Interviewer: The target is the cation efflux system protein CusF from Enterobacterales: MKKALQVAMFSLFTVIGFNAQANEHHHETMSEAQPQVISATGVVKGVDLESKKITIHHDPIAAVNWPEMTMRFTITPQTKMSEIKTGDKVAFNFVQQGNLSLLQDIKVSQ

The starting antibody Fv, numbered sequentially along each chain, is: VH: EVQLVESGGGLVQPGGSLRLSCAASGFTISNYGIHWVRQAPGKGLEWVAAIYLKSGLTYYADSVKGRFTISADTSKNTAYLQMNSLRAEDTAVYYCSRITIDSDDNVWGQGTLVTVSS VL: DIQMTQSPSSLSASVGDRVTITCRASQDTDGLLAWYQQKPGKAPKLLIYSDSSLASGVPSRFSGSRSGTDFTLTISSLQPEDFATYYCQQMQGGSLTFGQGTKVEIK

Modelled complex:
């Protein structure tokens, strides 16, 4: 049971296989899996503080097999961020929750 | 003027092979994602494959994995789609495209027809 | 995986009508969405990028919006040249997904 996701039109889908919960074997909650923190860099394409999104054209991110592309990243109450504006080069860290990328921190880089 | 021009389409028997070319002019492909998108007669658009030239990463639709290979030659500013083990359902117009979902910077070719028939 | 379900598959409308076409994502997503117009025998033409940004040269009667998992293309006053098929398109991790298309016919 995985929140695996695959696009309908190109595949019968689907990507599978989750981990939690399962578990009837003896999975547990003994150690909550900490989400993997993923580090990335990119250029800010937009900031929407009302919807809590930063749009970033990010460089390739090997940890998730993402190419250079543009995505939104979600600001949460825990996000540590400096002032960010369109055009800034940034370094940032995020975790994935479902199909959302939750920013842990983001700062201007040189 | 920015252009993409596809070539290499034609009639081929089932089980055969073709190589499509996507020649770019007016820009250098090395910083872009180049996509192949096909459209069977009377049907909708179907994404086929992509190559992202900065990272070198490639991606394929499940319907073509193992049969098609996307590649590029940056010295010729050209992307390619090698299509093997062709089937009747691969019959389509094949477009190449520079797709950027965050800007008005898309470029599409006019397409090349591939017909897979006995 | 996120599936995009486009509706309706076709519609007929009169010149001057307001037309609305929807793509629904199966789950919430941080992806951006584009809308394309395609006329017979032609390559697709970009109308909207980043959910709601109008592409250069596209008439202002076209607009795009997002509410939750619903992405909408609106033509505020349909014109004869808007007879075409419309597709949404999303990028997901390097791969693309197109909606199945909406054919707009003028009555």
């Amino acid at each position: 049971m995985k929140k695996a996701l695959q696009v309908a039109m190109f595949s019968l889908f689907t990507v599978i296989g989750f981990n939690a919960q399962a578990n009837e074997h003896h999975h547990e909650t003994m150690s909550e899996a900490q989400p993997q923190v993923i580090s990335a860099t990119g250029v800010v394409k937009g900031v929407d503080l009302e919807s809590k999104k930063i749009t970033i054209h990010h460089d390739p991110i090997a940890a998730v097999n993402w190419p250079e592309m543009t995505m939104r990243f979600t600001i949460t109450p825990q996000t540590k961020m400096s002032e960010i504006k369109t055009g800034d080069k940034v370094a940032f860290n995020f975790v994935q929750q479902g199909n959302l990328s939750l920013l842990q921190d983001i700062k201007v880089s040189q | 003027e920015v252009q993409l021009v596809e070539s290499g389409g034609g009639l081929v028997q089932p089980g055969g092979s073709l190589r499509l070319s996507c020649a770019a002019s007016g820009f250098t492909i090395s910083n872009y994602g180049i996509h192949w998108v096909r459209q069977a007669p009377g049907k909708g658009l179907e994404w086929v494959a992509a190559i992202y030239l900065k990272s070198g990463l490639t991606y394929y639709a499940d319907s073509v994995k193992g049969r098609f290979t996307i590649s590029a030659d940056t010295s010729k500013n050209t992307a390619y789609l090698q299509m093997n083990s062709l089937r009747a359902e691969d019959t389509a117009v094949y477009y190449c495209s520079r797709i950027t979902i965050d800007s008005d910077d898309n470029v599409w070719g006019q397409g090349t027809l591939v017909t897979v028939s006995s | 995986d996120i599936q995009m379900t486009q509706s309706p598959s076709s519609l007929s409308a009169s010149v001057g009508d307001r037309v609305t076409i929807t793509c629904r994502a199966s789950q919430d997503t941080d992806g951006l969405l584009a809308w394309y117009q395609q006329k017979p025998g032609k390559a697709p033409k970009l109308l909207i990028y980043s959910d709601s940004s109008l592409a250069s040269g596209v008439p202002s009667r076209f607009s795009g919006s997002r509410s939750g998992t619903d992405f909408t293309l609106t033509i505020s006053s349909l014109q004869p040249e808007d007879f075409a098929t419309y597709y949404c398109q999303q990028m997901q991790g390097g791969s693309l997904t197109f909606g199945q298309g909406t054919k707009v016919e003028i009555k």

Designer: All structures and binding effects here are model predictions, and experiments might show something different.

Interviewer: The first variant has heavy S to H at position 55 and L to Q at 57. The serine touches target P60 and hydrogen bonds to E68; the leucine rests on P67. What is the binding consequence?

Designer: Reduced predicted binding. Both proline contacts survive, but H55 makes neither of serine's hydrogen bonds to E68. Histidine may be too bulky here.

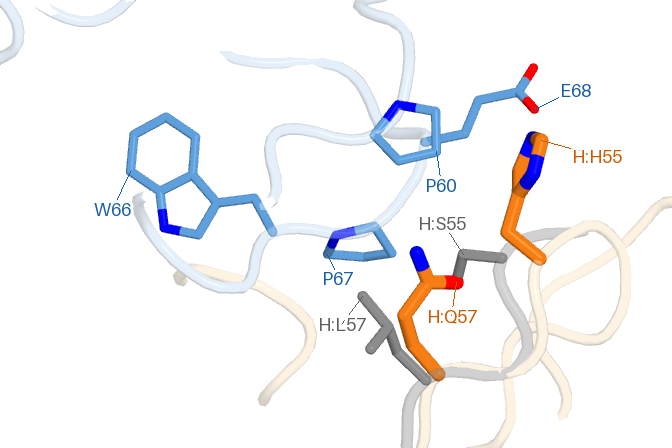
Heavy S to H at 55 and L to Q at 57 near target P60, P67 and E68, with old side chains gray, new ones orange and target residues blue. Each close-up shows one of several predicted models, with close polar atoms joined by dashes; some don't hold up in repeat predictions, and the text doesn't count them.

Interviewer: Next come heavy L to V at 57, light D to S at 30 and light G to E at 31. D30 pairs with target K53 and hydrogen bonds to T74, while G31's backbone bonds to R72. Should these be avoided?

Designer: Yes, predicted binding drops sharply. V57 still meets P67 and S30 makes backbone bonds, but the K53 and T74 links vanish, and E31 hardly reaches the target. Losing aspartate's charge pairing probably contributes.

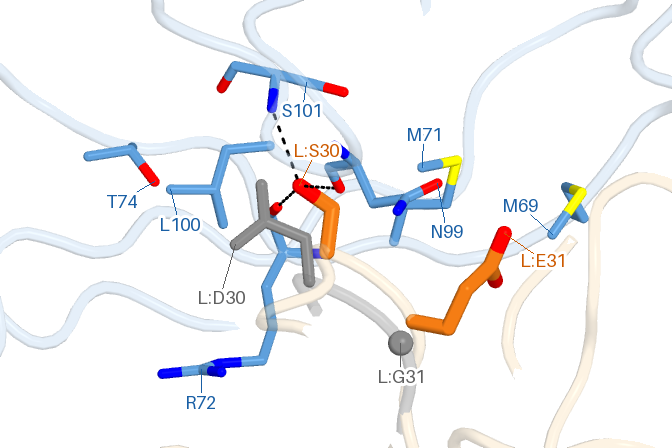
Light D to S at 30 and G to E at 31 near target M71, R72 and T74.

Interviewer: How would heavy I to E at 101 with light G to Y at 31 change the interaction? I101 only grazes target T70, and G31 offers just backbone.

Designer: The pair is predicted to strengthen it and becomes the running best. E101 lies against M69 and T70, bonding to T70's backbone, while Y31 covers M69 and M71. Both plausibly fill unused space, and aromatic rings suit methionines.

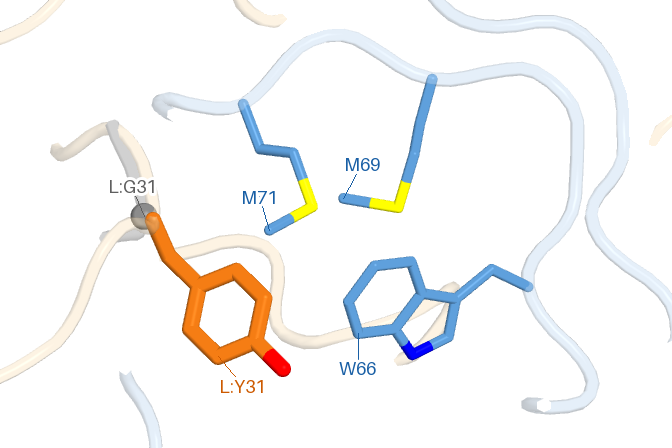
Light G to Y at 31 near target W66, M69 and M71.

Interviewer: Heavy D102 forms a salt bridge with target K45, and light D51 with R72. Does heavy D to Y at 102 with light D to I at 51 improve recognition?

Designer: No, predicted recognition worsens. Y102 leans on K45, T55 and T70, but I51 scarcely meets R72. The added packing apparently cannot repay two lost salt bridges.

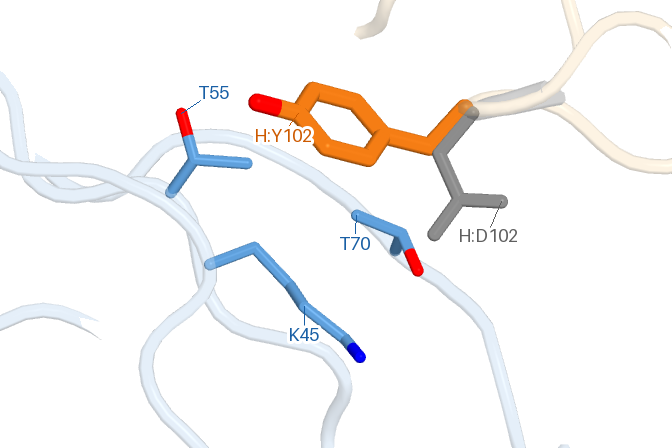
Heavy D to Y at 102 near target K45, T55 and T70.

Interviewer: Summarise the effect of light D to Q at 30, L to N at 32 and G to S at 93. D30 holds target K53, L32 lies against T70 and R72, and G93 makes little contact.

Designer: Greatly reduced binding in the model. S93 gains a hydrogen bond to W66, but Q30 loses K53 and N32 retreats from both neighbours. Charge and hydrophobic cover disappear together, so either could matter.

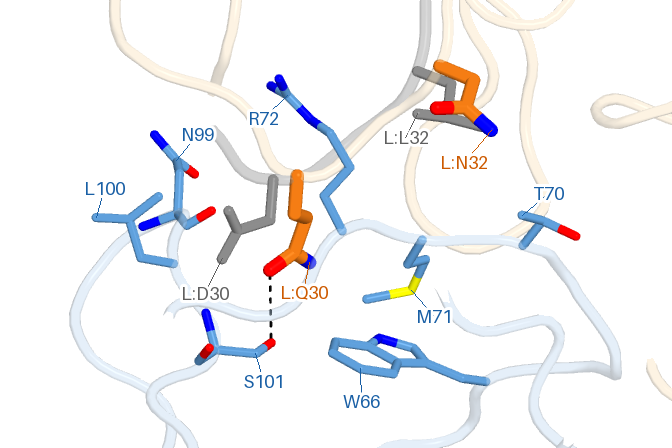
Light D to Q at 30 and L to N at 32 near target T70, M71 and R72.

Interviewer: Should heavy E to K at 101 with light Y to V at 31 be avoided? Between them, the current residues cover target M69, T70 and M71.

Designer: Yes, computed binding falls steeply. K101 only brushes T70, and V31 has no stable contact. Uncovering the methionines is a likely cause.

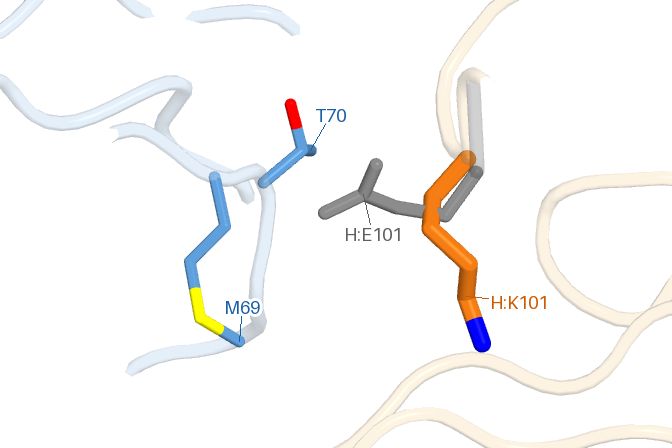
Heavy E to K at 101 near target M69 and T70.

Interviewer: How would heavy L to D at 57, heavy D to Y at 102 and light D to Q at 30 change things? The originals engage target P67, K45 and K53, respectively.

Designer: They are expected to weaken binding greatly. D57 nearly leaves P67. Y102 and Q30 find new packing and backbone bonds, but neither can pair electrostatically with a lysine, which may explain the drop.

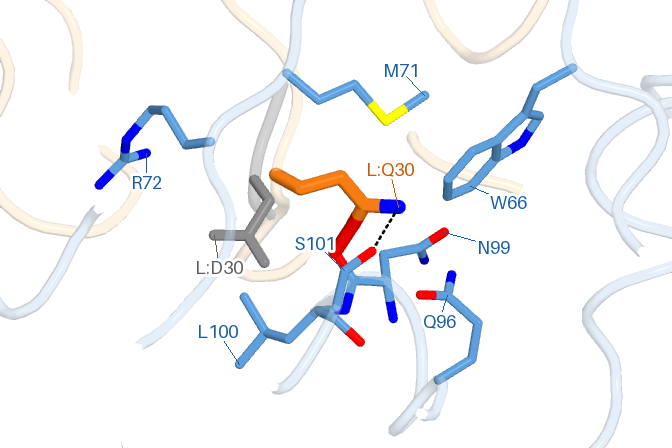
Light D to Q at 30 near target M71, R72, N99 and L100.

Interviewer: Does heavy S to H at 55, with light T to Y at 29 and D to H at 30, improve recognition? S55 bonds to target E68, T29 touches N99, and D30 holds K53.

Designer: No, modelled recognition is far worse. Y29 bonds to R72 through its backbone and H30 reaches W66 and M71, but the K53 bridge and position 55's E68 bonds go. Larger rings seem poor replacements for those polar links.

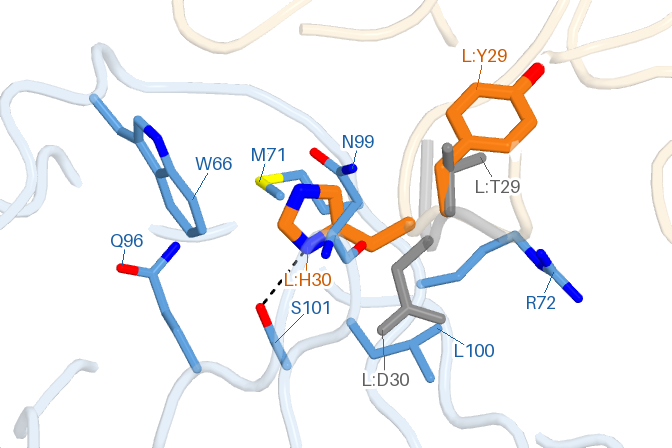
Light T to Y at 29 and D to H at 30 near target W66, M71, R72 and N99.

Interviewer: What follows from light L to T at 32 and D to N at 51? Both originals contact target R72, and the leucine also covers T70.

Designer: Reduced predicted binding. T32 keeps R72 but loses T70, and uncharged N51 hardly touches R72. Heavy D102 also loses its K45 bridge, suggesting a disturbance beyond the substituted sites.

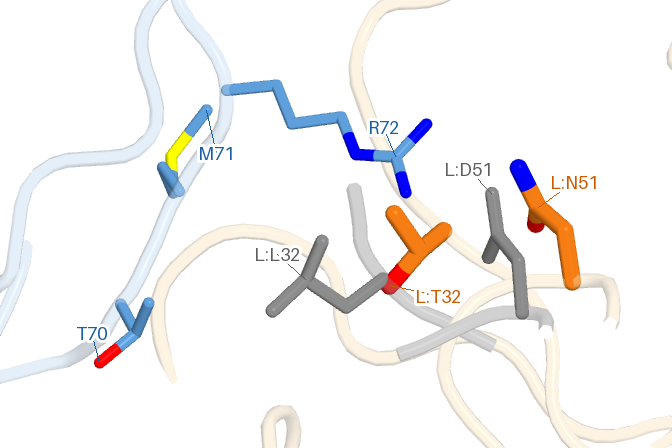
Light L to T at 32 and D to N at 51 near target T70, M71 and R72.

Interviewer: Should heavy S to A at 55, with light T to S at 29 and G to P at 93, be avoided? S55 bonds to target E68, T29 touches N99, and G93 skims W66 and M69.

Designer: No, the combination boosts predicted binding and becomes the running best. A55 nestles against P60 and P67, S29 adds a backbone bond to R72, and P93 meets W66 and M69. Compact nonpolar packing may be the benefit, though credit cannot be divided. Serine's E68 bonds are evidently not essential.

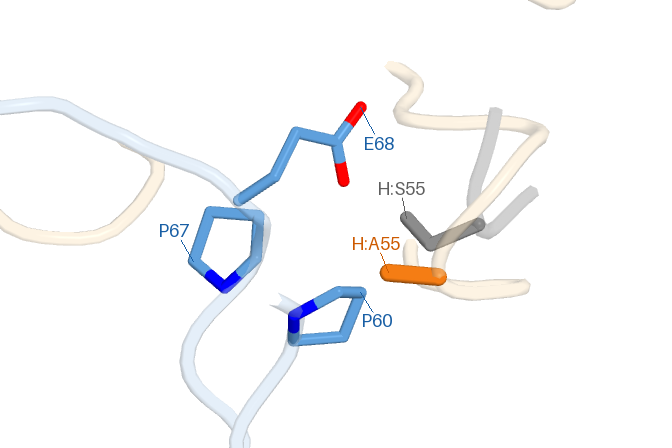
Heavy S to A at 55 near target P60, P67 and E68.

Interviewer: How would heavy Y to F at 52, light D to S at 30 and light Y to P at 31 alter binding? Y52 rests on target P67, D30 now bridges K53 and R72, and Y31 contacts M71 and N99.

Designer: They would weaken it greatly, by prediction. F52 keeps P67, but S30 loses both salt bridges and P31 makes only a backbone bond to R72. The light substitutions are the likelier cause.

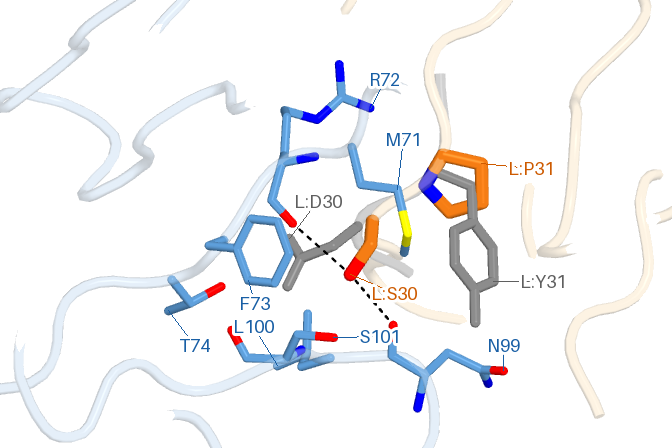
Light D to S at 30 and Y to P at 31 near target M71, R72 and N99.

Interviewer: Does heavy D to H at 102, with light L to I at 32 and G to F at 94, improve recognition? D102 bridges target K45, L32 spans T70 through R72, and G94 grazes P67.

Designer: No, predicted recognition worsens markedly. F94 gains P67 packing, but H102 touches only T70 and I32 only R72. Light D30 also loses its R72 bridge. Leucine's shape may matter as much as its hydrophobicity.

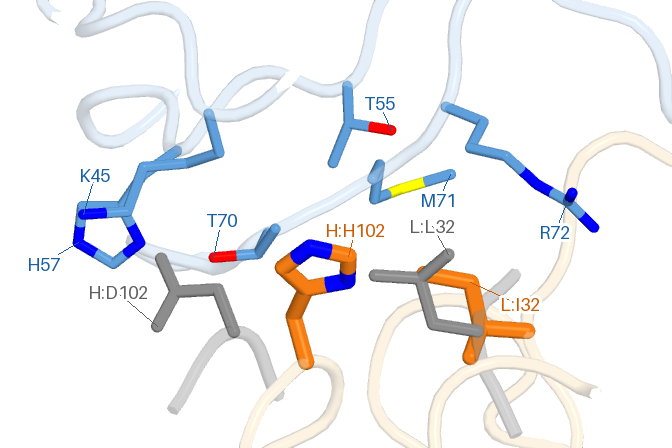
Heavy D to H at 102 and light L to I at 32 near target K45, T70 and R72.

Interviewer: Summarise light S to T at 29 with P to R at 93. S29 contacts target R72 and N99; P93 sits against W66 and M69.

Designer: Reduced binding in the model. T29 keeps R72 but loses N99, and R93 keeps only W66. A long, charged side chain may suit this nonpolar patch less well.

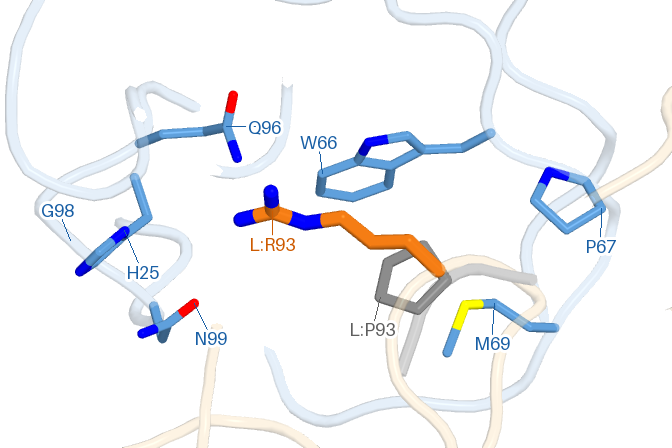
Light P to R at 93 near target W66 and M69.

Interviewer: Should light D to E at 28 with L to R at 32 be avoided? D28 is only loosely near target L100, while L32 covers T70 through R72.

Designer: Yes, computed binding drops. E28 reaches L100, but R32 gives up T70 and M71 and puts positive charge beside R72, probably causing repulsion.

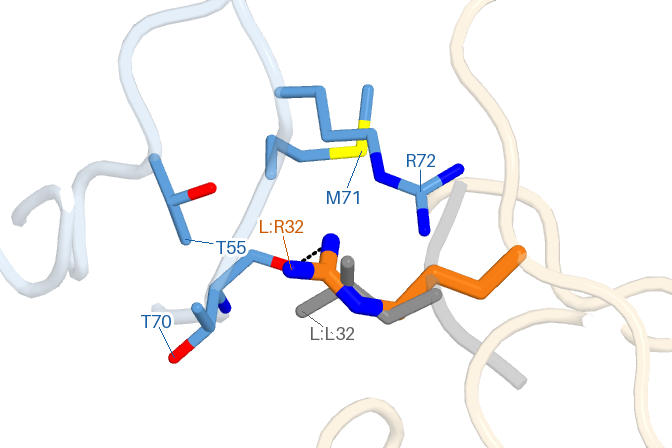
Light L to R at 32 near target T70, M71 and R72.

Interviewer: How would light D to L at 30 and Y to L at 31 change the interaction? They replace the bridges to target K53 and R72, and the ring against M71 and N99.

Designer: Predicted binding weakens sharply. L30 meets W66 and M71, while L31 is almost out of contact. Light D28 takes over both salt bridges, so charge nearby seems insufficient without the original hydrogen bonds and packing.

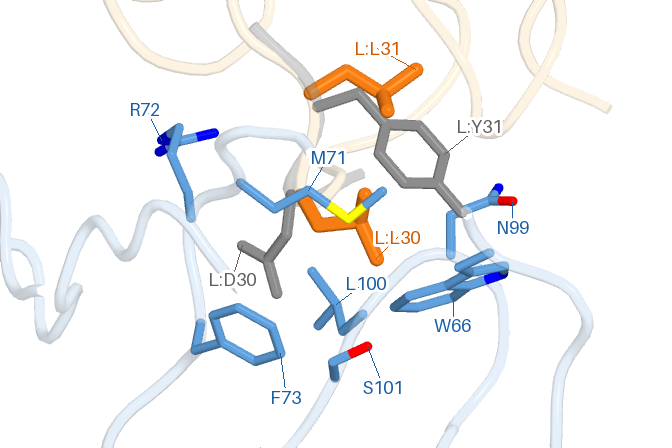
Light D to L at 30 and Y to L at 31 near target W66, M71 and R72.

Interviewer: Does heavy A to F at 55 with light D to Y at 30 improve recognition? A55 touches target P60 and P67, and D30 bonds to K53, R72, T74 and S101.

Designer: No, it is predicted to be much worse. F55 adds E68 and Y30 packs widely, but position 30 keeps only its backbone-to-backbone bonds. Bulk seems unable to replace aspartate's polar network.

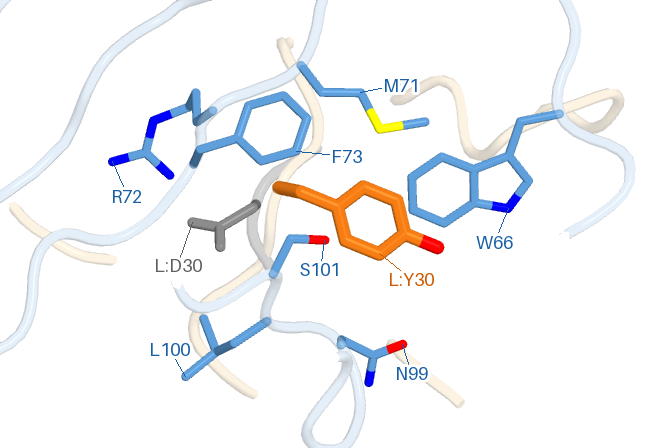
Light D to Y at 30 near target W66, M71, N99 and L100.

Interviewer: What is the consequence of heavy L to A at 57 and D to N at 102? L57 now touches target N65, and D102 engages K45 and T70.

Designer: Essentially unaltered predicted binding, so the running best stays. A57 just brushes N65 and N102 has no lasting contact. The contacts don't explain this tolerance, but it suggests the K45 bridge is dispensable.

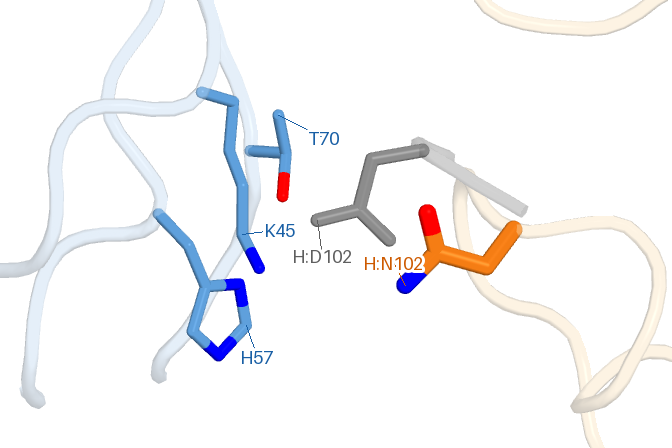
Heavy D to N at 102 near target K45, H57 and T70.

Interviewer: Should heavy Y to I at 52, Y to R at 59 and E to I at 101 be avoided? Both tyrosines touch target P67, Y59 bonds to N65's backbone, and E101 covers M69 and T70.

Designer: Not necessarily; the prediction is about neutral, and the running best stays. I52 keeps P67, R59 keeps the N65 bond, and I101 keeps T70. Preserving these contacts may be enough.

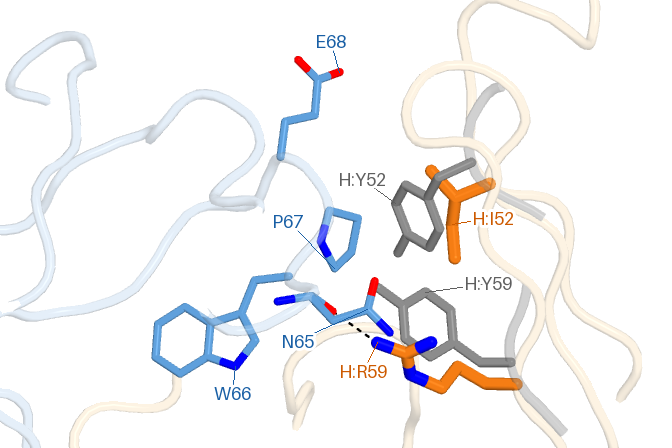
Heavy Y to I at 52 and Y to R at 59 near target N65 and P67.

Interviewer: Which design is best overall?

Designer: The one carrying heavy A55 and E101 with light S29, Y31 and P93. It is predicted to bind far better than the start, with a confidently modelled interface: VH: EVQLVESGGGLVQPGGSLRLSCAASGFTISNYGIHWVRQAPGKGLEWVAAIYLKAGLTYYADSVKGRFTISADTSKNTAYLQMNSLRAEDTAVYYCSRITEDSDDNVWGQGTLVTVSS VL: DIQMTQSPSSLSASVGDRVTITCRASQDSDYLLAWYQQKPGKAPKLLIYSDSSLASGVPSRFSGSRSGTDFTLTISSLQPEDFATYYCQQMQPGSLTFGQGTKVEIK

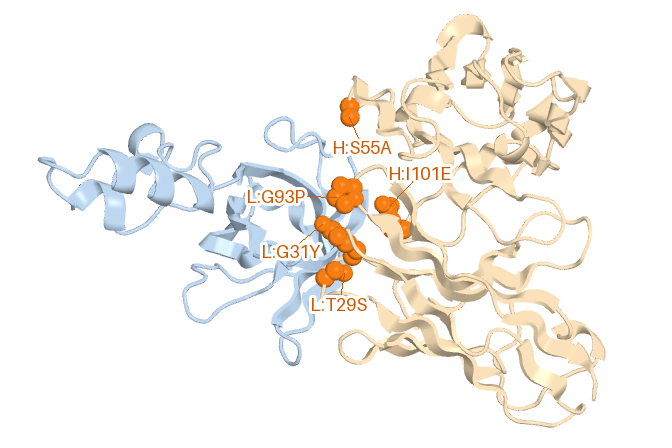
The final complex, with target pale blue, binder pale orange and changed side chains as orange spheres.

Interviewer: What does this target want from a binder?

Designer: The predictions favor light CDR1 as the anchor: aspartate at 30 for target K53, R72 and T74, tyrosine at 31 for M71 and N99, and leucine at 32 across T70 through R72. Every variant replacing D30 fares far worse, though each carries other substitutions too.

Around that anchor, they favor small residues at light 29 and heavy 55, and proline at light 93 against target W66 and M69. Heavy 52, 57, 59, 101 and 102 tolerate some change. They disfavor added positive charge beside R72, rings at heavy 55 or 102, and trading light D30's polar network for more packing.